Mutating a nanobody against an Imm30 family protein

The target was an Imm30 family immunity protein from Nostoc sp., possibly a single domain of it.

Target sequence: MNQNNLLAILRQNRLMQTQQQVTDFENALAEIANNPEQQNLSAYHLILDGQCQQPEVMFSLIDFLESFDIEEQIAAFIKVVPQLMINAPEWTKIIHDRILNDDSAFM

Starting nanobody: EVQLQASGGGLVQAGGSLRLSCAASRSLLEVLIEGWYRQAPGKQRELVASIILNAVRIYPDSVKGRFAISRDNAENTVYLQMNSLKPEDTAVYYCNTLGRRYRRFWGQGTQVTVSS

A model of the two together, with the target as the first chain:
Amino acid sequence: MNQNNLLAILRQNRLMQTQQQVTDFENALAEIANNPEQQNLSAYHLILDGQCQQPEVMFSLIDFLESFDIEEQIAAFIKVVPQLMINAPEWTKIIHDRILNDDSAFM
Amino acid sequence: EVQLQASGGGLVQAGGSLRLSCAASRSLLEVLIEGWYRQAPGKQRELVASIILNAVRIYPDSVKGRFAISRDNAENTVYLQMNSLKPEDTAVYYCNTLGRRYRRFWGQGTQVTVSS
Repeated sequence: MNQNNLLAILRQNRLMQTQQQVTDFENALAEIANNPEQQNLSAYHLILDGQCQQPEVMFSLIDFLESFDIEEQIAAFIKVVPQLMINAPEWTKIIHDRILNDDSAFM
Repeated sequence: EVQLQASGGGLVQAGGSLRLSCAASRSLLEVLIEGWYRQAPGKQRELVASIILNAVRIYPDSVKGRFAISRDNAENTVYLQMNSLKPEDTAVYYCNTLGRRYRRFWGQGTQVTVSS
């Protein structure tokens, strides 16, 4: 399944108001994680949603974002921070804080 | 190597205000995130304000609405305006800069003491 279809599944199911939404989100995320595309890293960040009812599952998306090289993650995050502060301000603060507290990314 | 110097601390009564300044020893290119941190005795250093690409500002709930971060590009200086200060704000305040190559620059801190 191509990345645009997988991203659409994530967007459609990210509120996680039903078990089916959780299952569909988790399956799409697992498929993306098997074949990640660096050029989509900003788009992956934009899936985050502050209205999500299952924060543990949404945190799996954060873990996936952090699986990229830290320089690539920061660059992609910075590009979309303004939109993320509208759609997912609390998740954005979490990512921001984890970036700033990661001393291993600095010599 | 770049040096960051925080200044503007002092003793102030509760409810008062202070404005901290952070100056770099030379112009910084490709700055991505600038932040203010504080550390009270016996506590971990904590972020109190951040500005991303001179646009998006982030604050923890403990200071939101009371603290404001800003940048003067002409002076290459970052400010922290602290209003409605409380004794709990007593700490050494530090500024920090994250650049594109993940280089974090720490400076000496400035003491802020808020008396009741």

The site lay on a helical surface and an adjoining loop toward the target's C-terminal end. Every structure here was computed, and every verdict on binding came from those predicted interfaces, with nothing measured. Each mutant was built on and compared with the best design so far, called the parent. Numbering runs sequentially along each chain, with no antibody scheme, and residues belong to the nanobody unless marked as the target's.

1. The first mutant combined L to T at position 28 in CDR1 with R to L at position 104 in CDR3. The starting nanobody had no reliable docked position, so neither old residue had a known partner. The mutant ranked far better and became the parent. L104 packed against target F106, while T28 made no persistent contact. Trading a charged side chain for a hydrophobic one beside an aromatic ring plausibly helped, although neither mutation was tested alone.

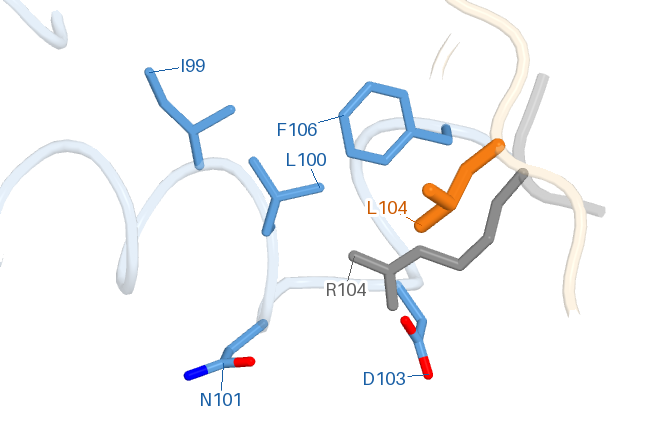
R to L at position 104 near target L100, N101 and F106, with the old side chain gray, the new one orange and target residues blue. The close-ups each come from a single predicted structure, whose polar contacts are dashed; some don't hold up in repeat predictions, and the text doesn't count them.

2. Next came S to N at position 50 in CDR2 and Y to N at position 102 in CDR3. S50 had hydrogen-bonded to and packed against target H96, and Y102 had rested on target E71 and I74. Predicted binding was greatly reduced, and no dependable pose remained. Asparagine may have been too large to replace the serine, or too small and polar to replace the tyrosine ring.

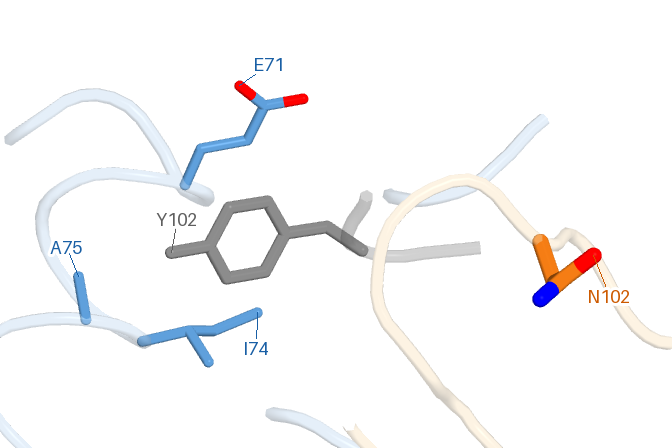
Y to N at position 102, laid onto the parent's pose, with target E71, I74 and A75.

3. This mutant carried I to E at position 33 in CDR1 and L to I at position 98 in CDR3. I33 had touched target L100, and L98 had touched target I74 and F106. The pair was predicted to be severely damaging, leaving the nanobody without a convincing placement. A charge against hydrophobic surface was a likely cause, but isoleucine's different branching could also have disturbed the packing.

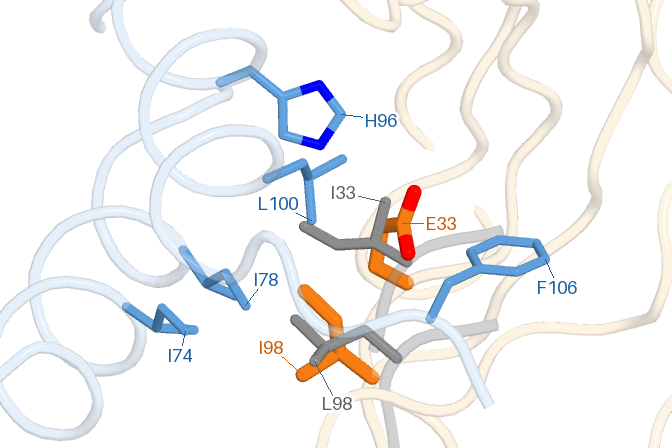
L to I at position 98 and I to E at position 33, with target I74, I78, L100 and F106.

4. A lone mutation, R to I at position 57 in CDR2, replaced a residue that only grazed target M85. It was predicted to be tolerated, with no clear gain, and the parent was kept. I57 brushed the same methionine, and I52 picked up a contact with target H96. Position 57 seemed too peripheral for its charge to matter much.

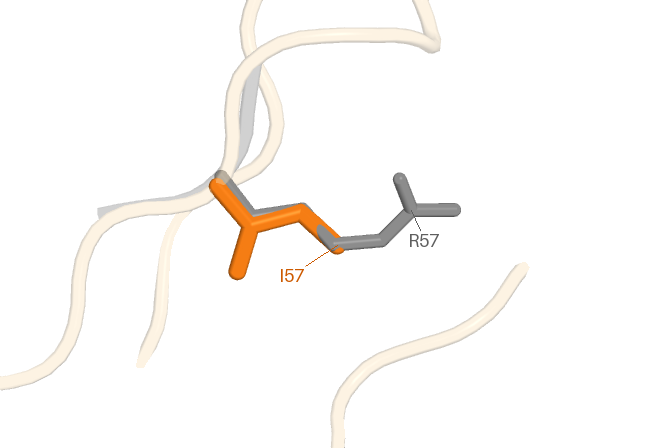
R to I at position 57, with no target residue close enough to be drawn.

5. I to W at position 52 in CDR2 was paired with Y to N at position 102. I52 had packed against target I78 and V81, and Y102 against target E71 and I74. The mutant ranked far worse and could not be placed with confidence. Tryptophan may have crowded the helix, but mutant 2 shared the N102 mutation, so losing the tyrosine could have explained both results.

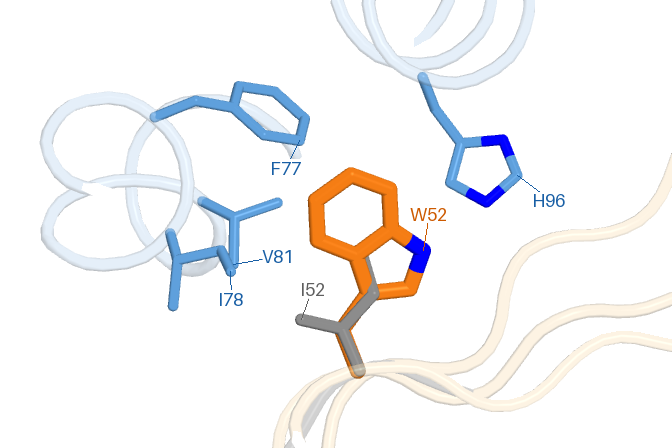
I to W at position 52, laid onto the parent's pose, with target F77, I78, V81 and H96.

6. L to Q at position 53 altered a CDR2 residue that lay against target I78. Predicted binding was improved, and this mutant became the parent. Q53 still packed on target I78, so the contacts did not explain the gain. One possibility was that glutamine kept the packing through its carbon chain while offering water a polar tip.

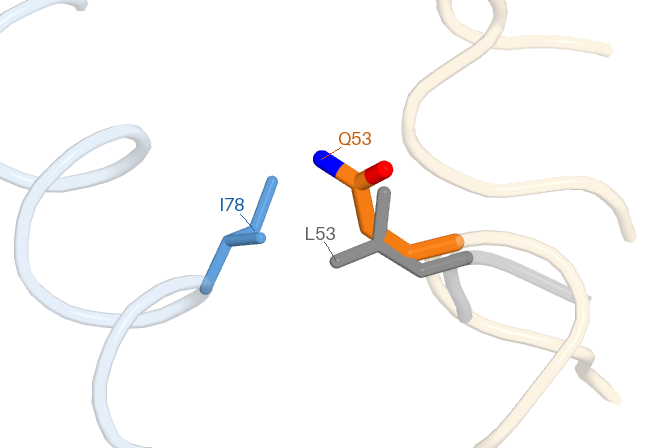
L to Q at position 53 beside target I78.

7. Two CDR2 mutations followed, S to R at position 50 and Y to F at position 59. S50 had held its hydrogen bond to target H96, and Y59 had made a backbone hydrogen bond with target K93. The combination was predicted to be highly damaging, and no reliable pose emerged. Phenylalanine keeps both the ring and the backbone of tyrosine, which made the long, charged arginine the likelier cause.

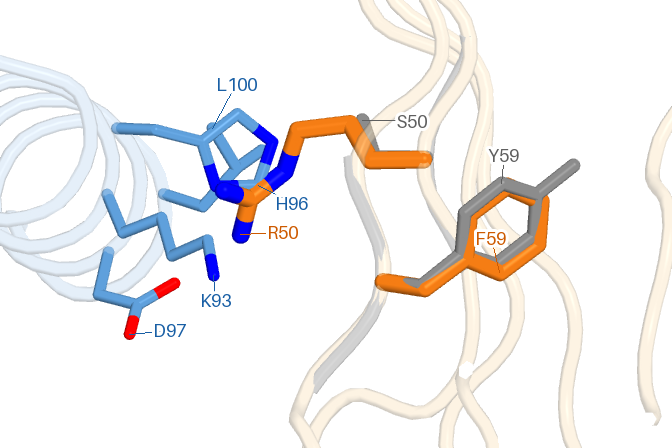
S to R at position 50 and Y to F at position 59, laid onto the parent's pose, with target K93, H96, D97 and L100.

8. S to N at position 50 returned, now with I to L at position 58 in CDR2. Both old residues had contacted target H96, and I58 had also packed on target M85 and K93. This mutant ranked far below the parent and lacked a trustworthy pose. As in mutant 2, asparagine may have fitted poorly beside the histidine, though this pair alone could not exclude an effect of L58.

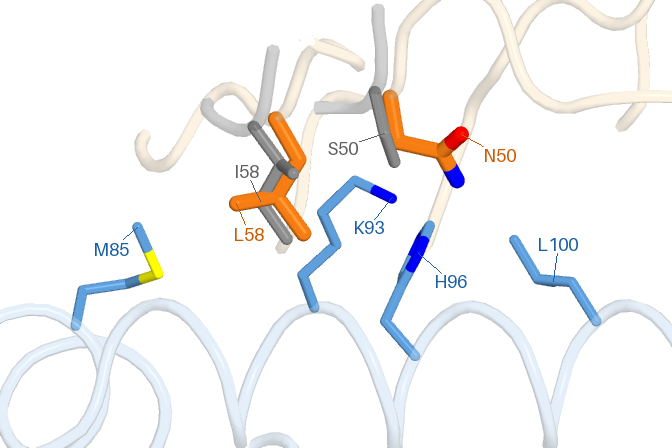
I to L at position 58 and S to N at position 50, with target M85, K93, H96 and L100.

9. In CDR3, R to S at position 101 was joined by R to K at position 103. R101 had only skimmed target E71, and R103 had no lasting partner. The mutations were predicted to be advantageous, and both were carried forward. S101 and K103 touched the target no more than the arginines had. Elsewhere, I33 exchanged target H96 for target I78, framework Y37 packed on target N101, and framework R45 gained a backbone hydrogen bond to that asparagine. The benefit was probably indirect, perhaps from a less bulky loop letting the nanobody settle differently.

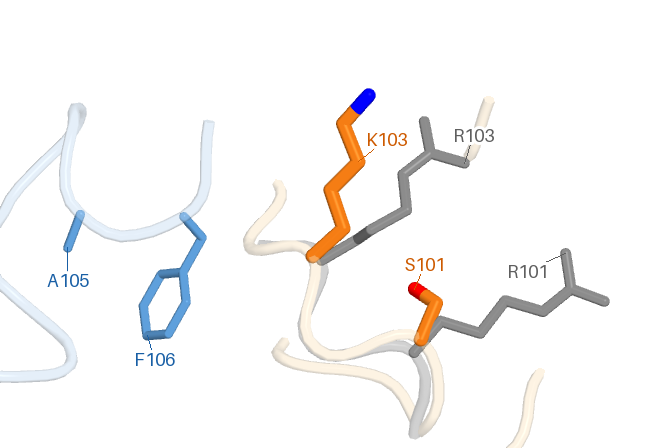
R to S at position 101 and R to K at position 103, with target A105 and F106.

10. The next mutant had S to Y at position 50 and K to S at position 103. S50 had been hydrogen-bonded to target H96, whereas K103 had no regular contact. Predicted binding was sharply reduced, with no credible docked arrangement. Asparagine, arginine and tyrosine at position 50 had now all accompanied loss of the pose. Each came with a second mutation, but the pattern suggested a space suited to a small hydrogen-bonding residue.

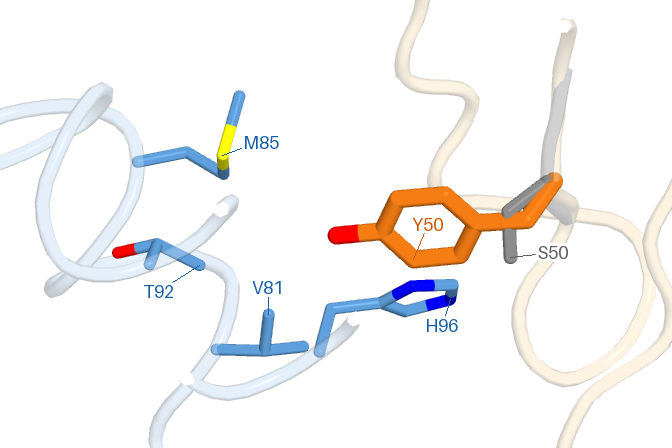
S to Y at position 50, laid onto the parent's pose, with target V81, M85, T92 and H96.

11. V to A at position 31 in CDR1 and N to G at position 54 in CDR2 trimmed two residues with no consistent target contact. Predicted binding was essentially unchanged, and the parent stayed. A31 and G54 also remained clear of the target, so there was apparently little to lose or gain at either position.

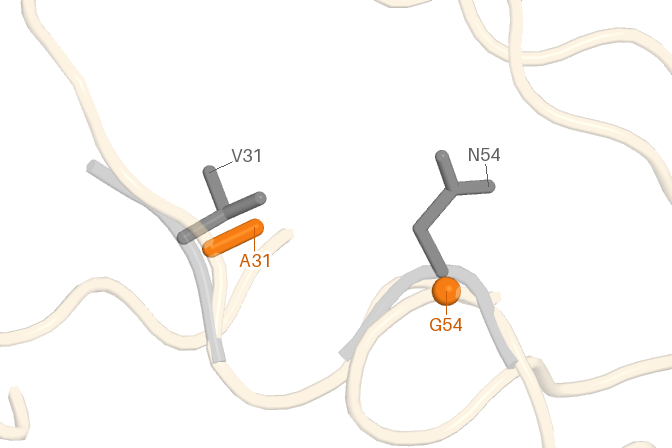
N to G at position 54 and V to A at position 31, with no target residue near enough to be shown.

12. A to E at position 55 in CDR2 came with I to L at position 58. A55 had no stable contact, while I58 had lain against target M85, K93 and H96. The mutant ranked about level with the parent, which was retained. E55 just reached target P82, and L58 kept target M85 and H96 but lost target K93. Leucine seemed an adequate substitute here, pointing further to N50 as the problem in mutant 8.

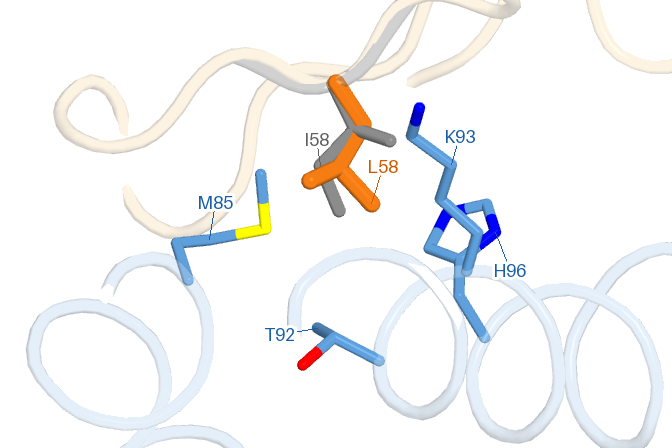
I to L at position 58 among target M85, T92, K93 and H96.

13. I to L at position 58 was then combined with G to L at position 99 in CDR3. I58 had the same partners as before, and G99 had no steady one. Both were predicted to be tolerated together, without displacing the parent. L58 again packed on target M85 and H96, I52 gained target H96, and L99 found no partner. The added hydrophobic side chain probably brought nothing because it did not engage the target.

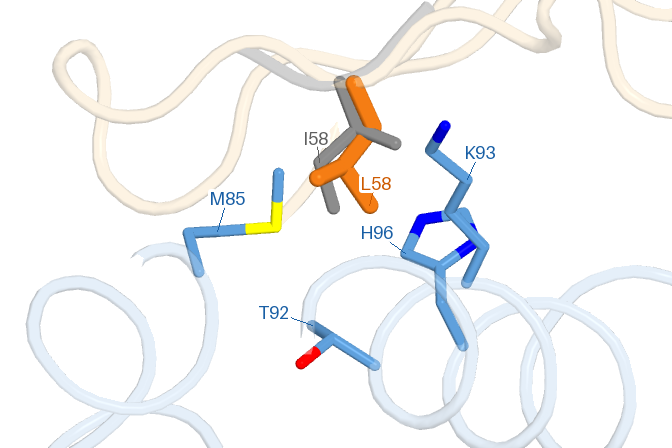
I to L at position 58, with target M85, T92, K93 and H96.

14. E to D at position 30 in CDR1 accompanied G to L at position 99. Neither old residue had touched the target consistently. The ranking hardly moved, and the parent stood. D30 and L99 likewise made no lasting contact, consistent with both positions lying outside the interface.

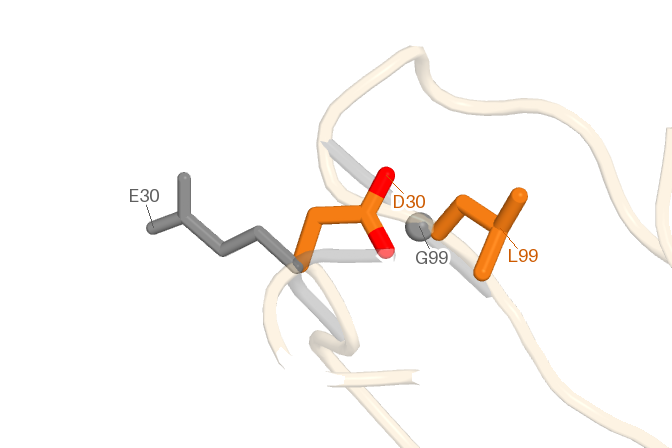
E to D at position 30 and G to L at position 99, with no target residue close enough to appear.

15. This mutant joined I to L at position 52 with S to H at position 101. I52 had packed on target I78 and V81, and S101 had lightly touched target E71. It ranked far worse, and the pose shifted. L52 kept target I78 but lost target V81, and H101 had no steady contact. L32 also lost target I78, while Y37 lost its packing and R45 its backbone hydrogen bond with target N101. Altered branching at 52 or renewed bulk at 101 may have moved the nanobody, but the two could not be separated.

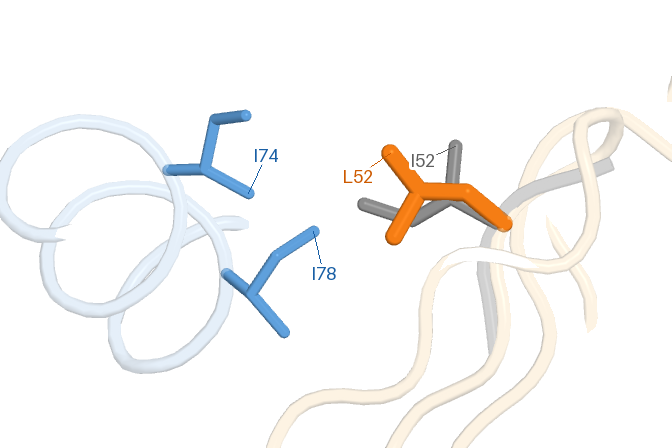
I to L at position 52, with the parent laid onto the new pose, near target I74 and I78.

16. Y to K at position 59 was tested with N to D at position 96 in CDR3. Y59 had made a backbone hydrogen bond with target K93, and N96 had hydrogen-bonded to the backbone of target L100. Predicted binding was much reduced, and the pose became uncertain. Lysine would have put a positive charge near target K93, while aspartate cannot normally donate a hydrogen bond as asparagine does. Either could have been responsible.

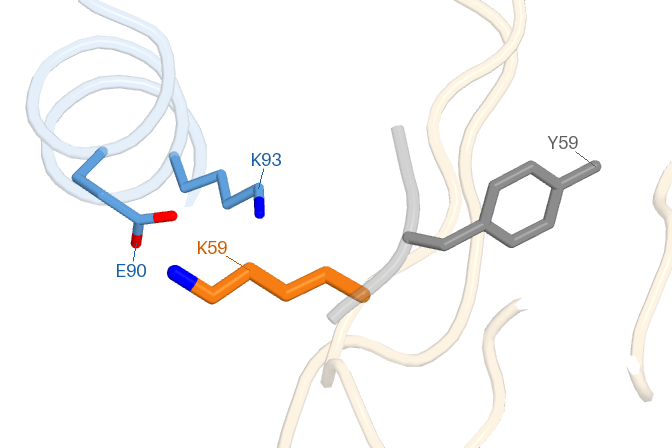
Y to K at position 59, laid onto the parent's pose, with target E90 and K93.

The best design overall was mutant 9, which ranked far better than the start and had a confidently predicted interface. It carried T28, Q53, S101, K103 and L104.

Final nanobody: EVQLQASGGGLVQAGGSLRLSCAASRSTLEVLIEGWYRQAPGKQRELVASIIQNAVRIYPDSVKGRFAISRDNAENTVYLQMNSLKPEDTAVYYCNTLGRSYKLFWGQGTQVTVSS

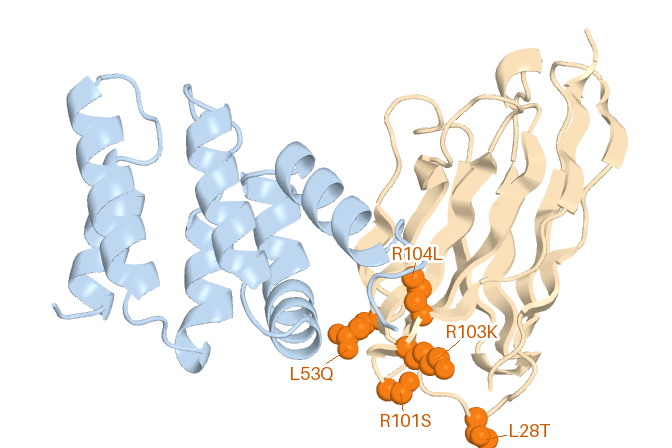
The final complex, with the target pale blue, the nanobody pale orange and the side chains that differ from the start as orange spheres.

The predictions favored nonpolar packing along the target's helices. L32, I33, I52 and Q53 gathered around target I78, with I52 and V56 covering target V81 and V56 also reaching target P82. Isoleucine or leucine served at position 58, against target M85 and H96. L98 and the aromatic Y102 covered target I74, while I33, L98 and, in the final model, L104 met target L100.

The favored polar contacts were a small S50 bonded to target H96, the N96 amide bonded to the backbone of target L100, and Y59 and framework D61 engaging target K93. D61 formed a salt bridge there despite lying near the like charge of target E90. Framework L47 packed on target H96, and Y37 and R45 held target N101.

Positions 30, 31, 54, 55, 57 and 99 accepted the mutations tried without predicted gain. The predictions argued most consistently against larger residues at position 50. On evidence from paired mutations, they also favored keeping I52, L98, Y102 and a small residue at 101, and avoiding new charges at 33, 59 and 96.